# Swapping side chains in a minibinder against ribosomal protein uS15

The target is bacterial small ribosomal subunit protein uS15.

Target sequence: MCRKNIRRQKSVISKEQKTKIVRENQAHPTDSGSPEIQVALLTERINLLVKHFGSHKKDFHSRTGLMKQVGQRKRLLEYIKKKDVGRYEKLIQKLGLRK

Starting binder sequence: DPVDYDELERRLQRTERAIERAGEDDDDATADQLYGKRDALIDELKRLLRYLDRVNPARPSKASARAERAIERLMRMALRVLAKVQRKLERLAQ

This is the structural model for those sequences.
Amino acid sequence: MCRKNIRRQKSVISKEQKTKIVRENQAHPTDSGSPEIQVALLTERINLLVKHFGSHKKDFHSRTGLMKQVGQRKRLLEYIKKKDVGRYEKLIQKLGLRK
Amino acid sequence: DPVDYDELERRLQRTERAIERAGEDDDDATADQLYGKRDALIDELKRLLRYLDRVNPARPSKASARAERAIERLMRMALRVLAKVQRKLERLAQ
């Protein structure tokens, strides 16, 4: 049910709170959630998943989530590149996605 | 530094077979072996993600597209094997 609005997660404590705060802060440039912001959010989520591998059982349940987010980021990057190669190159350099 | 995808795949396959053959008896040697394989798989997955980030370039080529697909396939394989070792570790903990 409750798939909704991030602001409301009932989570009590720091880990879920941190995830929500990261998501909410990165959605701060408010209108549209530009493709660059969406790629940055996906990159942060991917890095968080990898950082937590081996720590807790939920890392293993995130197997499908990792590859899904990698694929989503790839599609958005391809979209940005098709619209403006210069912005694409700056974005991948900023996020460390190249060399 | 060129990645030897075939060697990584062979290593993952050997790891998968070792996990499947590991006894399910609750002894410390089996648990230690499985935790070690889990940690190695996690390290390999981290490495593969770094490779993937580097082959996602501004100028795609046939070679970079092939590398990207190979890395993604190996990541899916590593995740599948990781799920197997986790299930065995969960059974040993019961």

All structures here are predicted, and the binding outcomes are computed from their interfaces rather than measured.

## L79M + L82R + A83L

All three swaps sit in binder helix 3. Leu79 rests against the target's Phe53, Arg63, Leu66 and Met67, Leu82 has no consistent partner, and Ala83 grazes target Arg63.

Predicted binding is sharply reduced, so the starting design remains the parent. The variant has no reliable docked position. Disturbing Leu79, adding a charge or adding bulk could each be responsible.

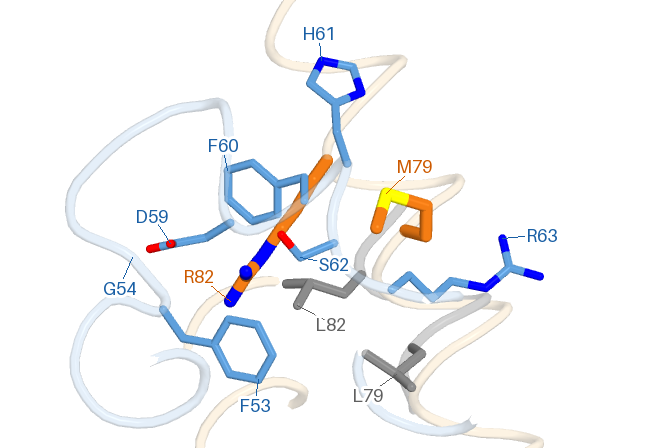
L79M and L82R overlaid on the parent's pose (old side chains gray, new ones orange), with target Phe53, Gly54 and Asp59 through Arg63 in blue. In every panel, a dashed line is a polar contact in that particular model; a bond that most other predictions lack is treated as absent in the text.

## R54M + L82K

Arg54 in binder helix 2 leans on target Lys99, while binder Leu82 makes no lasting contact.

The pair is predicted to diminish binding severely and is dropped. No dependable pose emerges. This variant and the previous one both put a positive charge at position 82, which may suit this basic target poorly, though neither tests that swap alone.

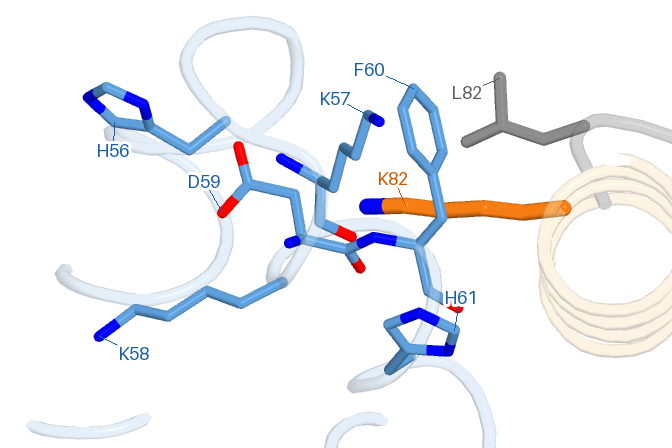
L82K overlaid on the parent's pose, beside target residues His56 through His61.

## P57Q

Pro57, at the end of binder helix 2, only brushes target Tyr88.

Predicted binding is greatly improved, and this variant becomes the parent. Gln57 lies against target Ile92 and hydrogen-bonds to the backbone of target Leu97, and the binder shifts its pose. Glutamine probably helps by reaching farther with an amide that proline lacks. Removing proline's backbone constraint may also contribute.

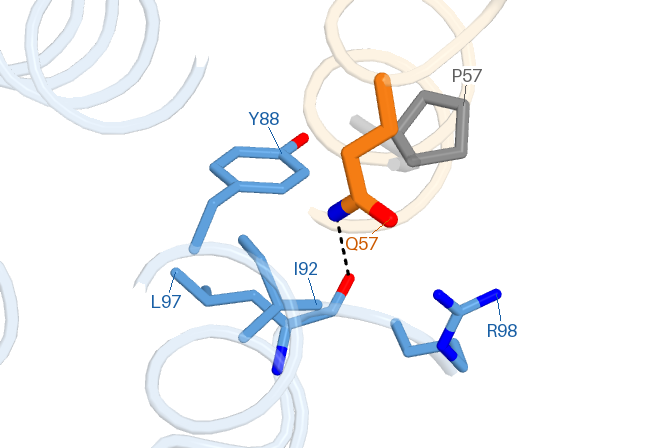
P57Q with target Tyr88, Ile92, Leu97 and Arg98.

## L49W

Leu49 in binder helix 2 makes a hydrophobic contact with target Ile46.

Tryptophan is predicted to destabilize the complex badly, so leucine stays. The variant cannot be placed with confidence. The likely problem is size, since an indole ring needs much more room than leucine where two helices meet.

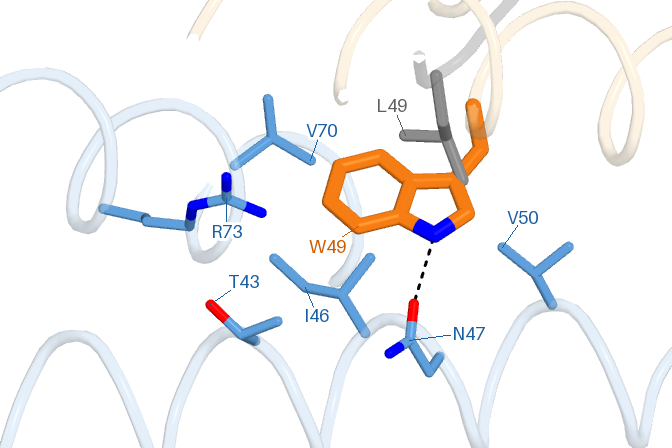
L49W among target Thr43, Ile46, Asn47, Val50, Val70 and Arg73.

## I42Y + K46Y

On binder helix 2, Ile42 lightly touches target Val50 and Gly54, and Lys46 lies against that same valine.

Predicted binding falls steeply, and the parent is kept. There is no trustworthy pose to inspect. Two aromatic rings a turn apart may crowd the target helix, but their effects cannot be separated.

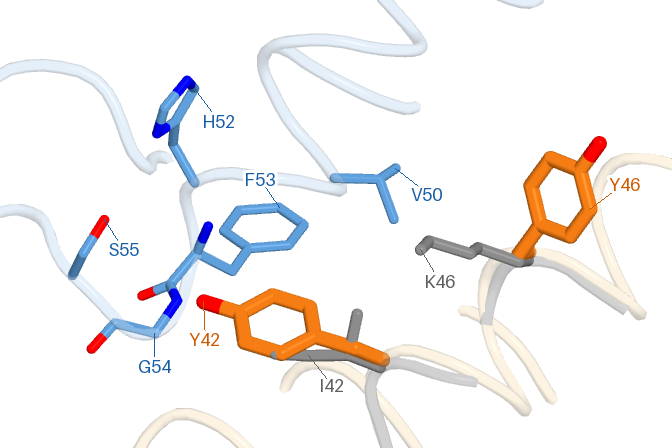
I42Y and K46Y overlaid on the parent's pose, near target Val50 and His52 through Ser55.

## L79F

In the parent, binder Leu79 nestles against target Phe53, Arg63 and Leu66.

This swap is predicted to diminish binding and is not kept. Phe79 retains those partners and adds target Met67, but binder Leu45 loses target Leu66 and binder Arg76 loses Met67. The larger ring seems to gain its contact at the expense of the surrounding packing.

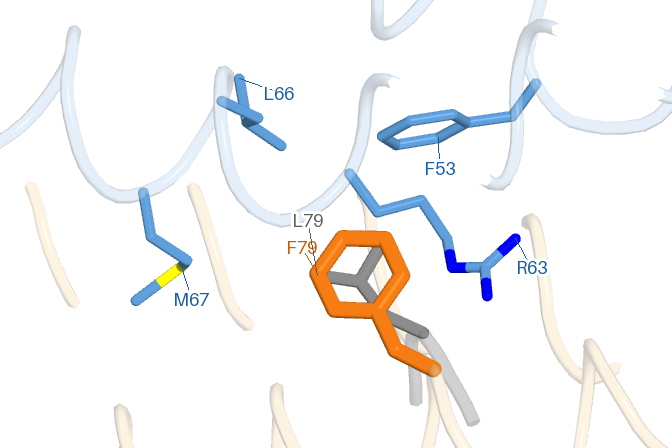
L79F against target Phe53, Arg63, Leu66 and Met67.

## E68I

Glu68 in binder helix 3 forms a salt bridge with target Lys74.

Predicted binding is essentially unchanged, and Glu68 stays. Ile68 just grazes the lysine, and binder Leu45 loses contact with target Leu66. The salt bridge apparently adds little, as is common when water competes for both charges.

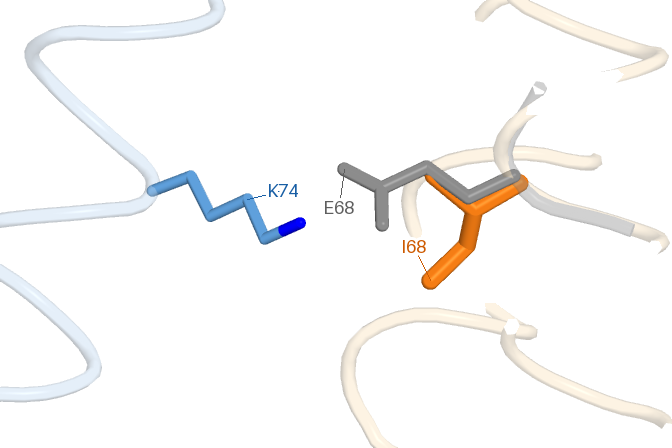
E68I beside target Lys74.

## R38K + E44L

Both swaps are in binder helix 2, where Arg38 rests on target Gly54 and Glu44 has no regular partner.

Together they are predicted to stabilize the complex, and both enter the parent. Lys38 hydrogen-bonds to the backbone of target Phe53 and Ser55, while Leu44 stays off the interface. Lysine's amine suits exposed backbone carbonyls and offers a plausible explanation, but an indirect effect of Leu44 on the helix remains possible.

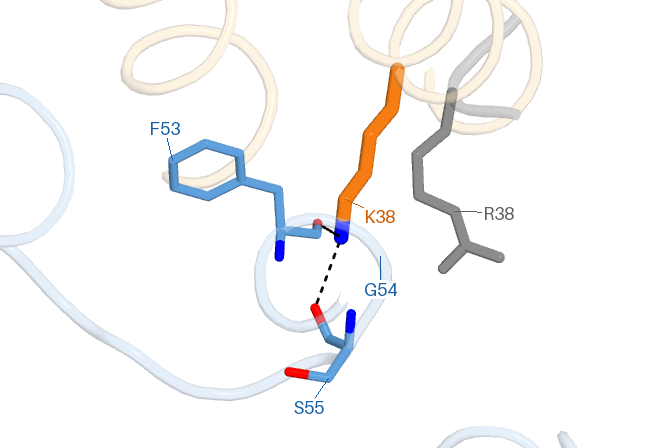
R38K with target Phe53, Gly54 and Ser55.

## R54Q

In this parent, binder Arg54 has no persistent contact with the target.

Glutamine leaves predicted binding about the same and is not adopted. Gln54 does settle against target Lys99, but touching that terminal, probably mobile residue appears to be worth little.

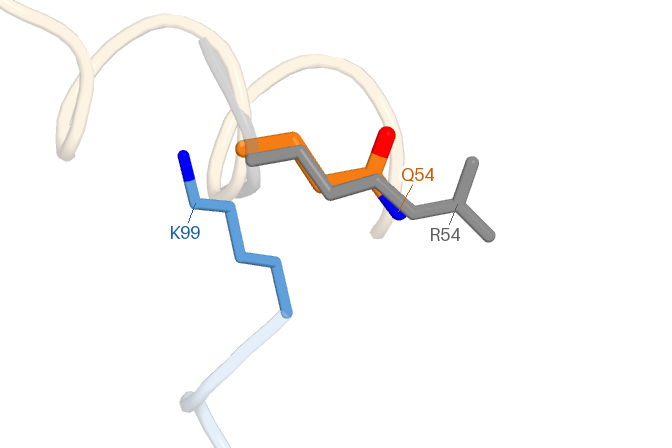
R54Q beside target Lys99.

## Q57D + M75I + R76V

Binder Gln57 engages target Ile92 and the Leu97 backbone. On binder helix 3, Met75 and Arg76 both lie against target Met67.

Predicted binding is roughly unchanged, so the parent stands. Asp57 hydrogen-bonds to target Tyr88, makes a backbone hydrogen bond with target Lys81 and forms a salt bridge with target Arg98. Ile75 holds on to Met67, but Val76 hardly reaches it and binder Leu79 loses it. Binder Ile42 and Asp53 pick up target Gly54 and Leu97, respectively. The new polar bonds may offset looser packing around Met67.

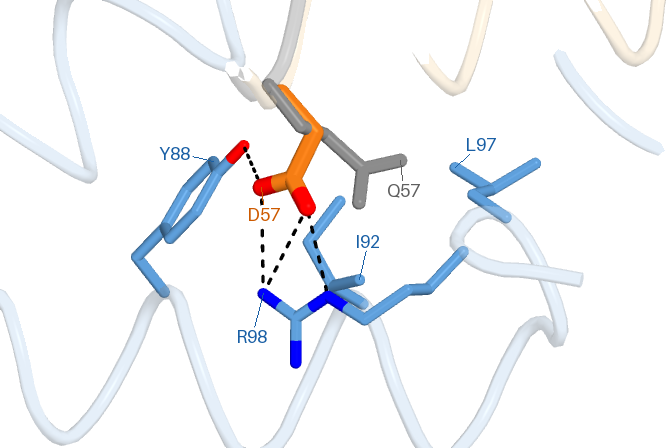
Q57D with target Tyr88, Ile92, Leu97 and Arg98.

## A22I + I42A + A93S

Binder Ile42 sits against target Phe53. Ala22 in binder helix 1 and Ala93 in helix 3 make no regular target contact.

The combination is predicted to boost binding and becomes the parent. Ala42 still meets Phe53, Ile22 and Ser93 remain off the interface, and binder Leu79 loses target Arg63. A smaller residue at 42 might let the helix seat more comfortably, but the contacts do not clearly explain the gain, and no swap is isolated.

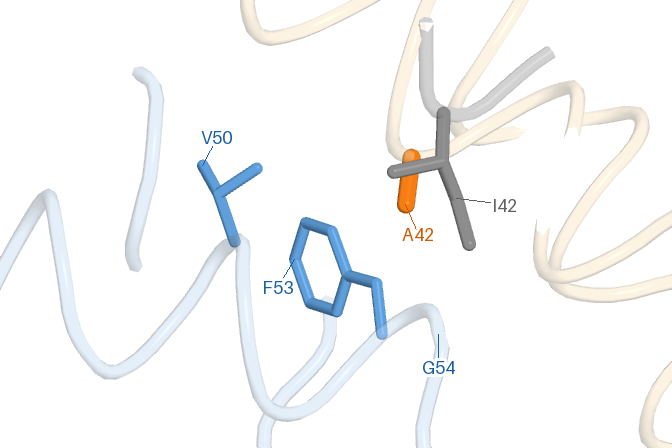
I42A near target Val50, Phe53 and Gly54.

## K38V + R54L + Q57L

Binder Lys38 and Gln57 hydrogen-bond to the target backbone at Ser55 and Leu97, respectively. Gln57 also contacts target Ile92, and binder Arg54 skims target Lys99.

Predicted binding is reduced, and the swaps are discarded. Val38 only brushes target Phe53 and Gly54, Leu54 has no steady partner, and Leu57 lies against target Ile92, Leu97 and Arg98. Binder Ala83 and Gln86 gain contacts with target Arg63. These additions apparently cannot make up for the lost hydrogen bonds to the backbone.

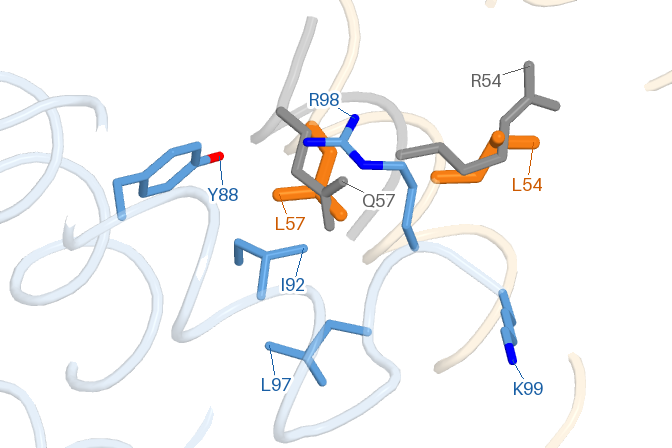
Q57L and R54L with target Tyr88, Ile92, Leu97, Arg98 and Lys99.

## R54P

Binder Arg54, late in helix 2, makes only glancing contact with target Lys99.

With proline, predicted binding is about unchanged, and the parent is retained. Pro54 has no stable partner, while binder Asp53 gains target Leu97 and binder Leu79 regains target Arg63. Proline usually disrupts helices, so its tolerance here may reflect how close it is to the helix end.

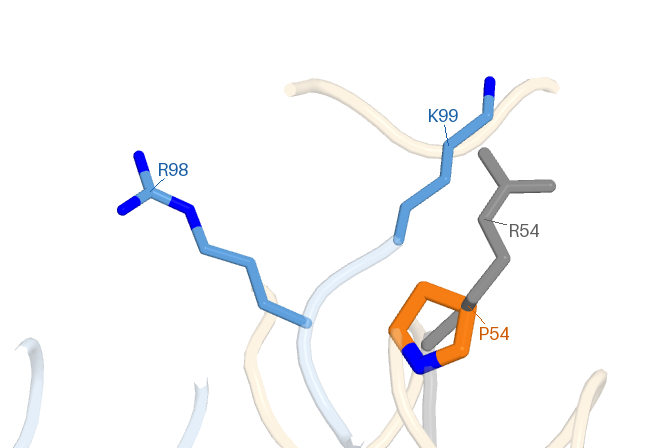
R54P near target Arg98 and Lys99.

## M75F

Met75 in binder helix 3 lies alongside target Met67.

The swap is predicted to destabilize the complex strongly, so methionine stays. Phe75 reaches target Leu66 as well as Met67, but binder helix 2 loosens its hold. Tyr35 loses target His56, Ala42 loses target Phe53, and Lys38 trades its hydrogen bond to target Ser55 for contact with Gly54. The rigid ring probably acts as a wedge where flexible methionine can adapt.

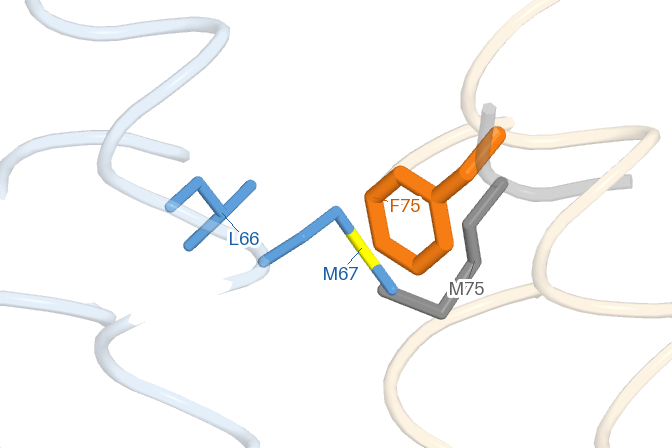
M75F against target Leu66 and Met67.

## L52F

Leu52 in binder helix 2 just reaches target Val70.

Predicted binding hardly changes, and the swap is left out. Phe52 presses against target Val70 and Lys74, while binder Leu49 loses target Ile46. This looks like an even trade in packing.

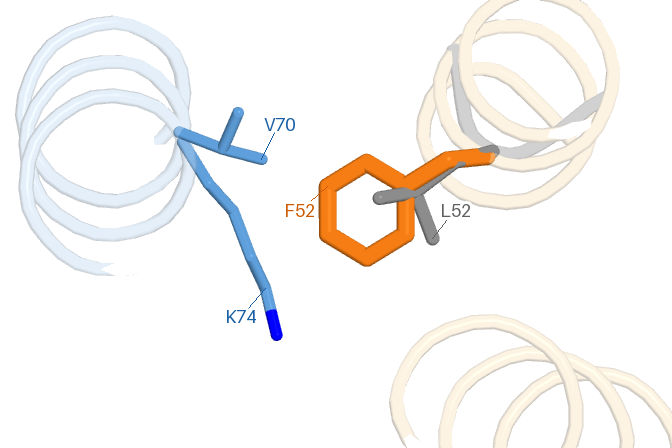
L52F with target Val70 and Lys74.

## A42I + K46Y + Q57P

Binder Ala42 meets target Phe53, binder Lys46 grazes target Val50, and binder Gln57 holds target Ile92 and the Leu97 backbone. The swaps at 42 and 57 restore the starting residues.

Predicted binding is greatly reduced, and the parent carries on. No convincing pose is found. Undoing the helpful P57Q swap is a likely cause. Tyr46 is also suspect, since both variants carrying it fail to dock reliably, although it is not tested alone.

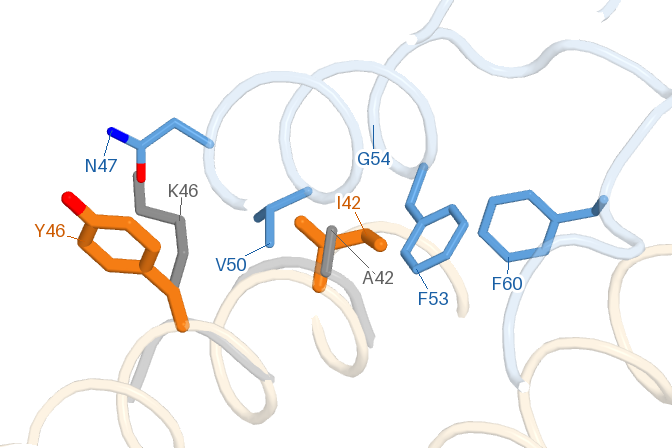
A42I and K46Y with target Asn47, Val50, Phe53, Gly54 and Phe60.

## Q86N

Gln86 in binder helix 3 has no consistent target partner in the parent.

Shortening it leaves predicted binding effectively unchanged, and glutamine is kept. Asn86 brushes target Phe60, presumably too lightly to matter.

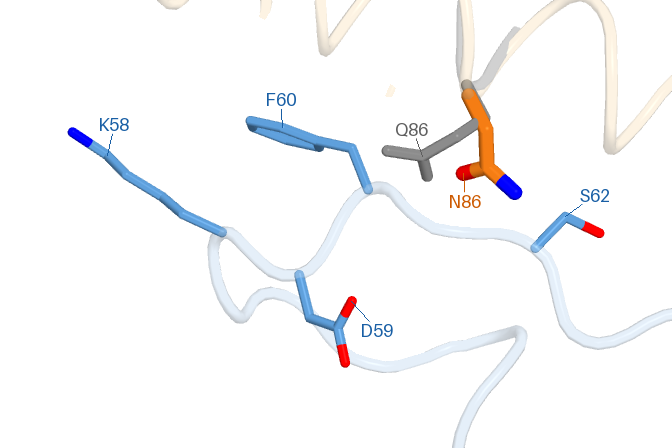
Q86N near target Lys58, Asp59, Phe60 and Ser62.

## L52F + A83D

Binder Leu52 lightly touches target Val70, while Ala83 in binder helix 3 has no lasting contact.

The pair is predicted neither to boost nor to diminish binding appreciably, and is not carried forward. Phe52 again meets target Val70 and Lys74 as binder Leu49 loses target Ile46. Asp83 only skims target Arg63, without forming a salt bridge. Since L52F alone behaves similarly, the added charge seems to contribute little.

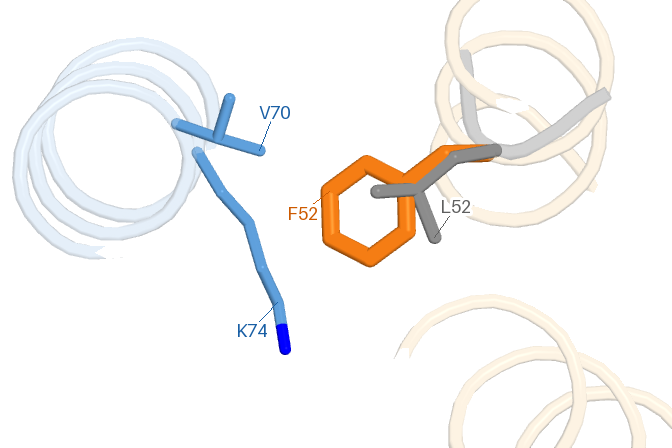
L52F in the double variant, with target Val70 and Lys74.

## D6E

Asp6 in binder helix 1 does not engage the target.

Predicted binding stays about the same, and the parent keeps aspartate. Glu6 finds no partner either, as expected for a conservative swap away from the interface.

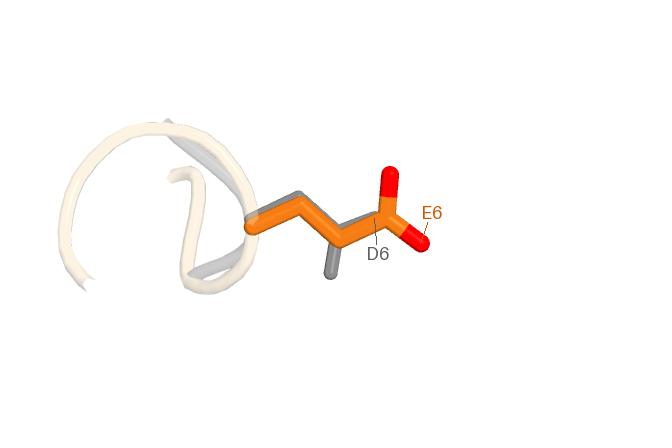
D6E, with no target residue close enough to draw.

## The resulting design and what the predictions favor

The best design overall carries A22I + R38K + I42A + E44L + P57Q + A93S. Its predicted binding is greatly improved over the start, and its interface is modelled with confidence.

Final binder sequence: DPVDYDELERRLQRTERAIERIGEDDDDATADQLYGKKDALADLLKRLLRYLDRVNQARPSKASARAERAIERLMRMALRVLAKVQRKLERLSQ

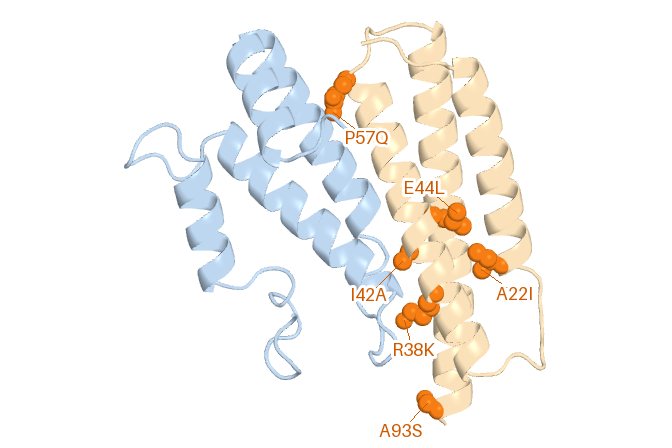
The whole final complex, with the target pale blue, the binder pale orange and the side chains that differ from the start as orange spheres.

The predictions favor a hydrophobic center built from modestly sized side chains on binder helices 2 and 3. Binder Ala42, Leu45, Leu79 and Leu82 gather around target Phe53, and binder Leu49 meets target Ile46. Target Met67 is covered by binder Glu72, Met75, Arg76 and Leu79, the last of which also reaches target Leu66.

At either end of that patch, they favor polar side chains that can bond to the backbone of the target's loops. Binder Gln57, reaching target Leu97, has the clearest support, and aspartate is tolerated there in one combination. At the other end, binder Lys38 and Tyr35 bond to target Ser55 and His56, respectively. Binder Asp53 and Glu68 pair with target Arg73 and Lys74, although Glu68 appears replaceable. Binder positions 6, 52, 54 and 86 accept the single swaps tried with little predicted effect.

The main thing to avoid is aromatic bulk at binder positions 49, 75 and 79, which reduces predicted binding even when the ring itself gains contacts. With less certainty, because the swaps come in groups, the predictions also disfavor tyrosines at 42 and 46, a positive charge at 82, and hydrophobic replacements for the hydrogen-bonding side chains at 38 and 57.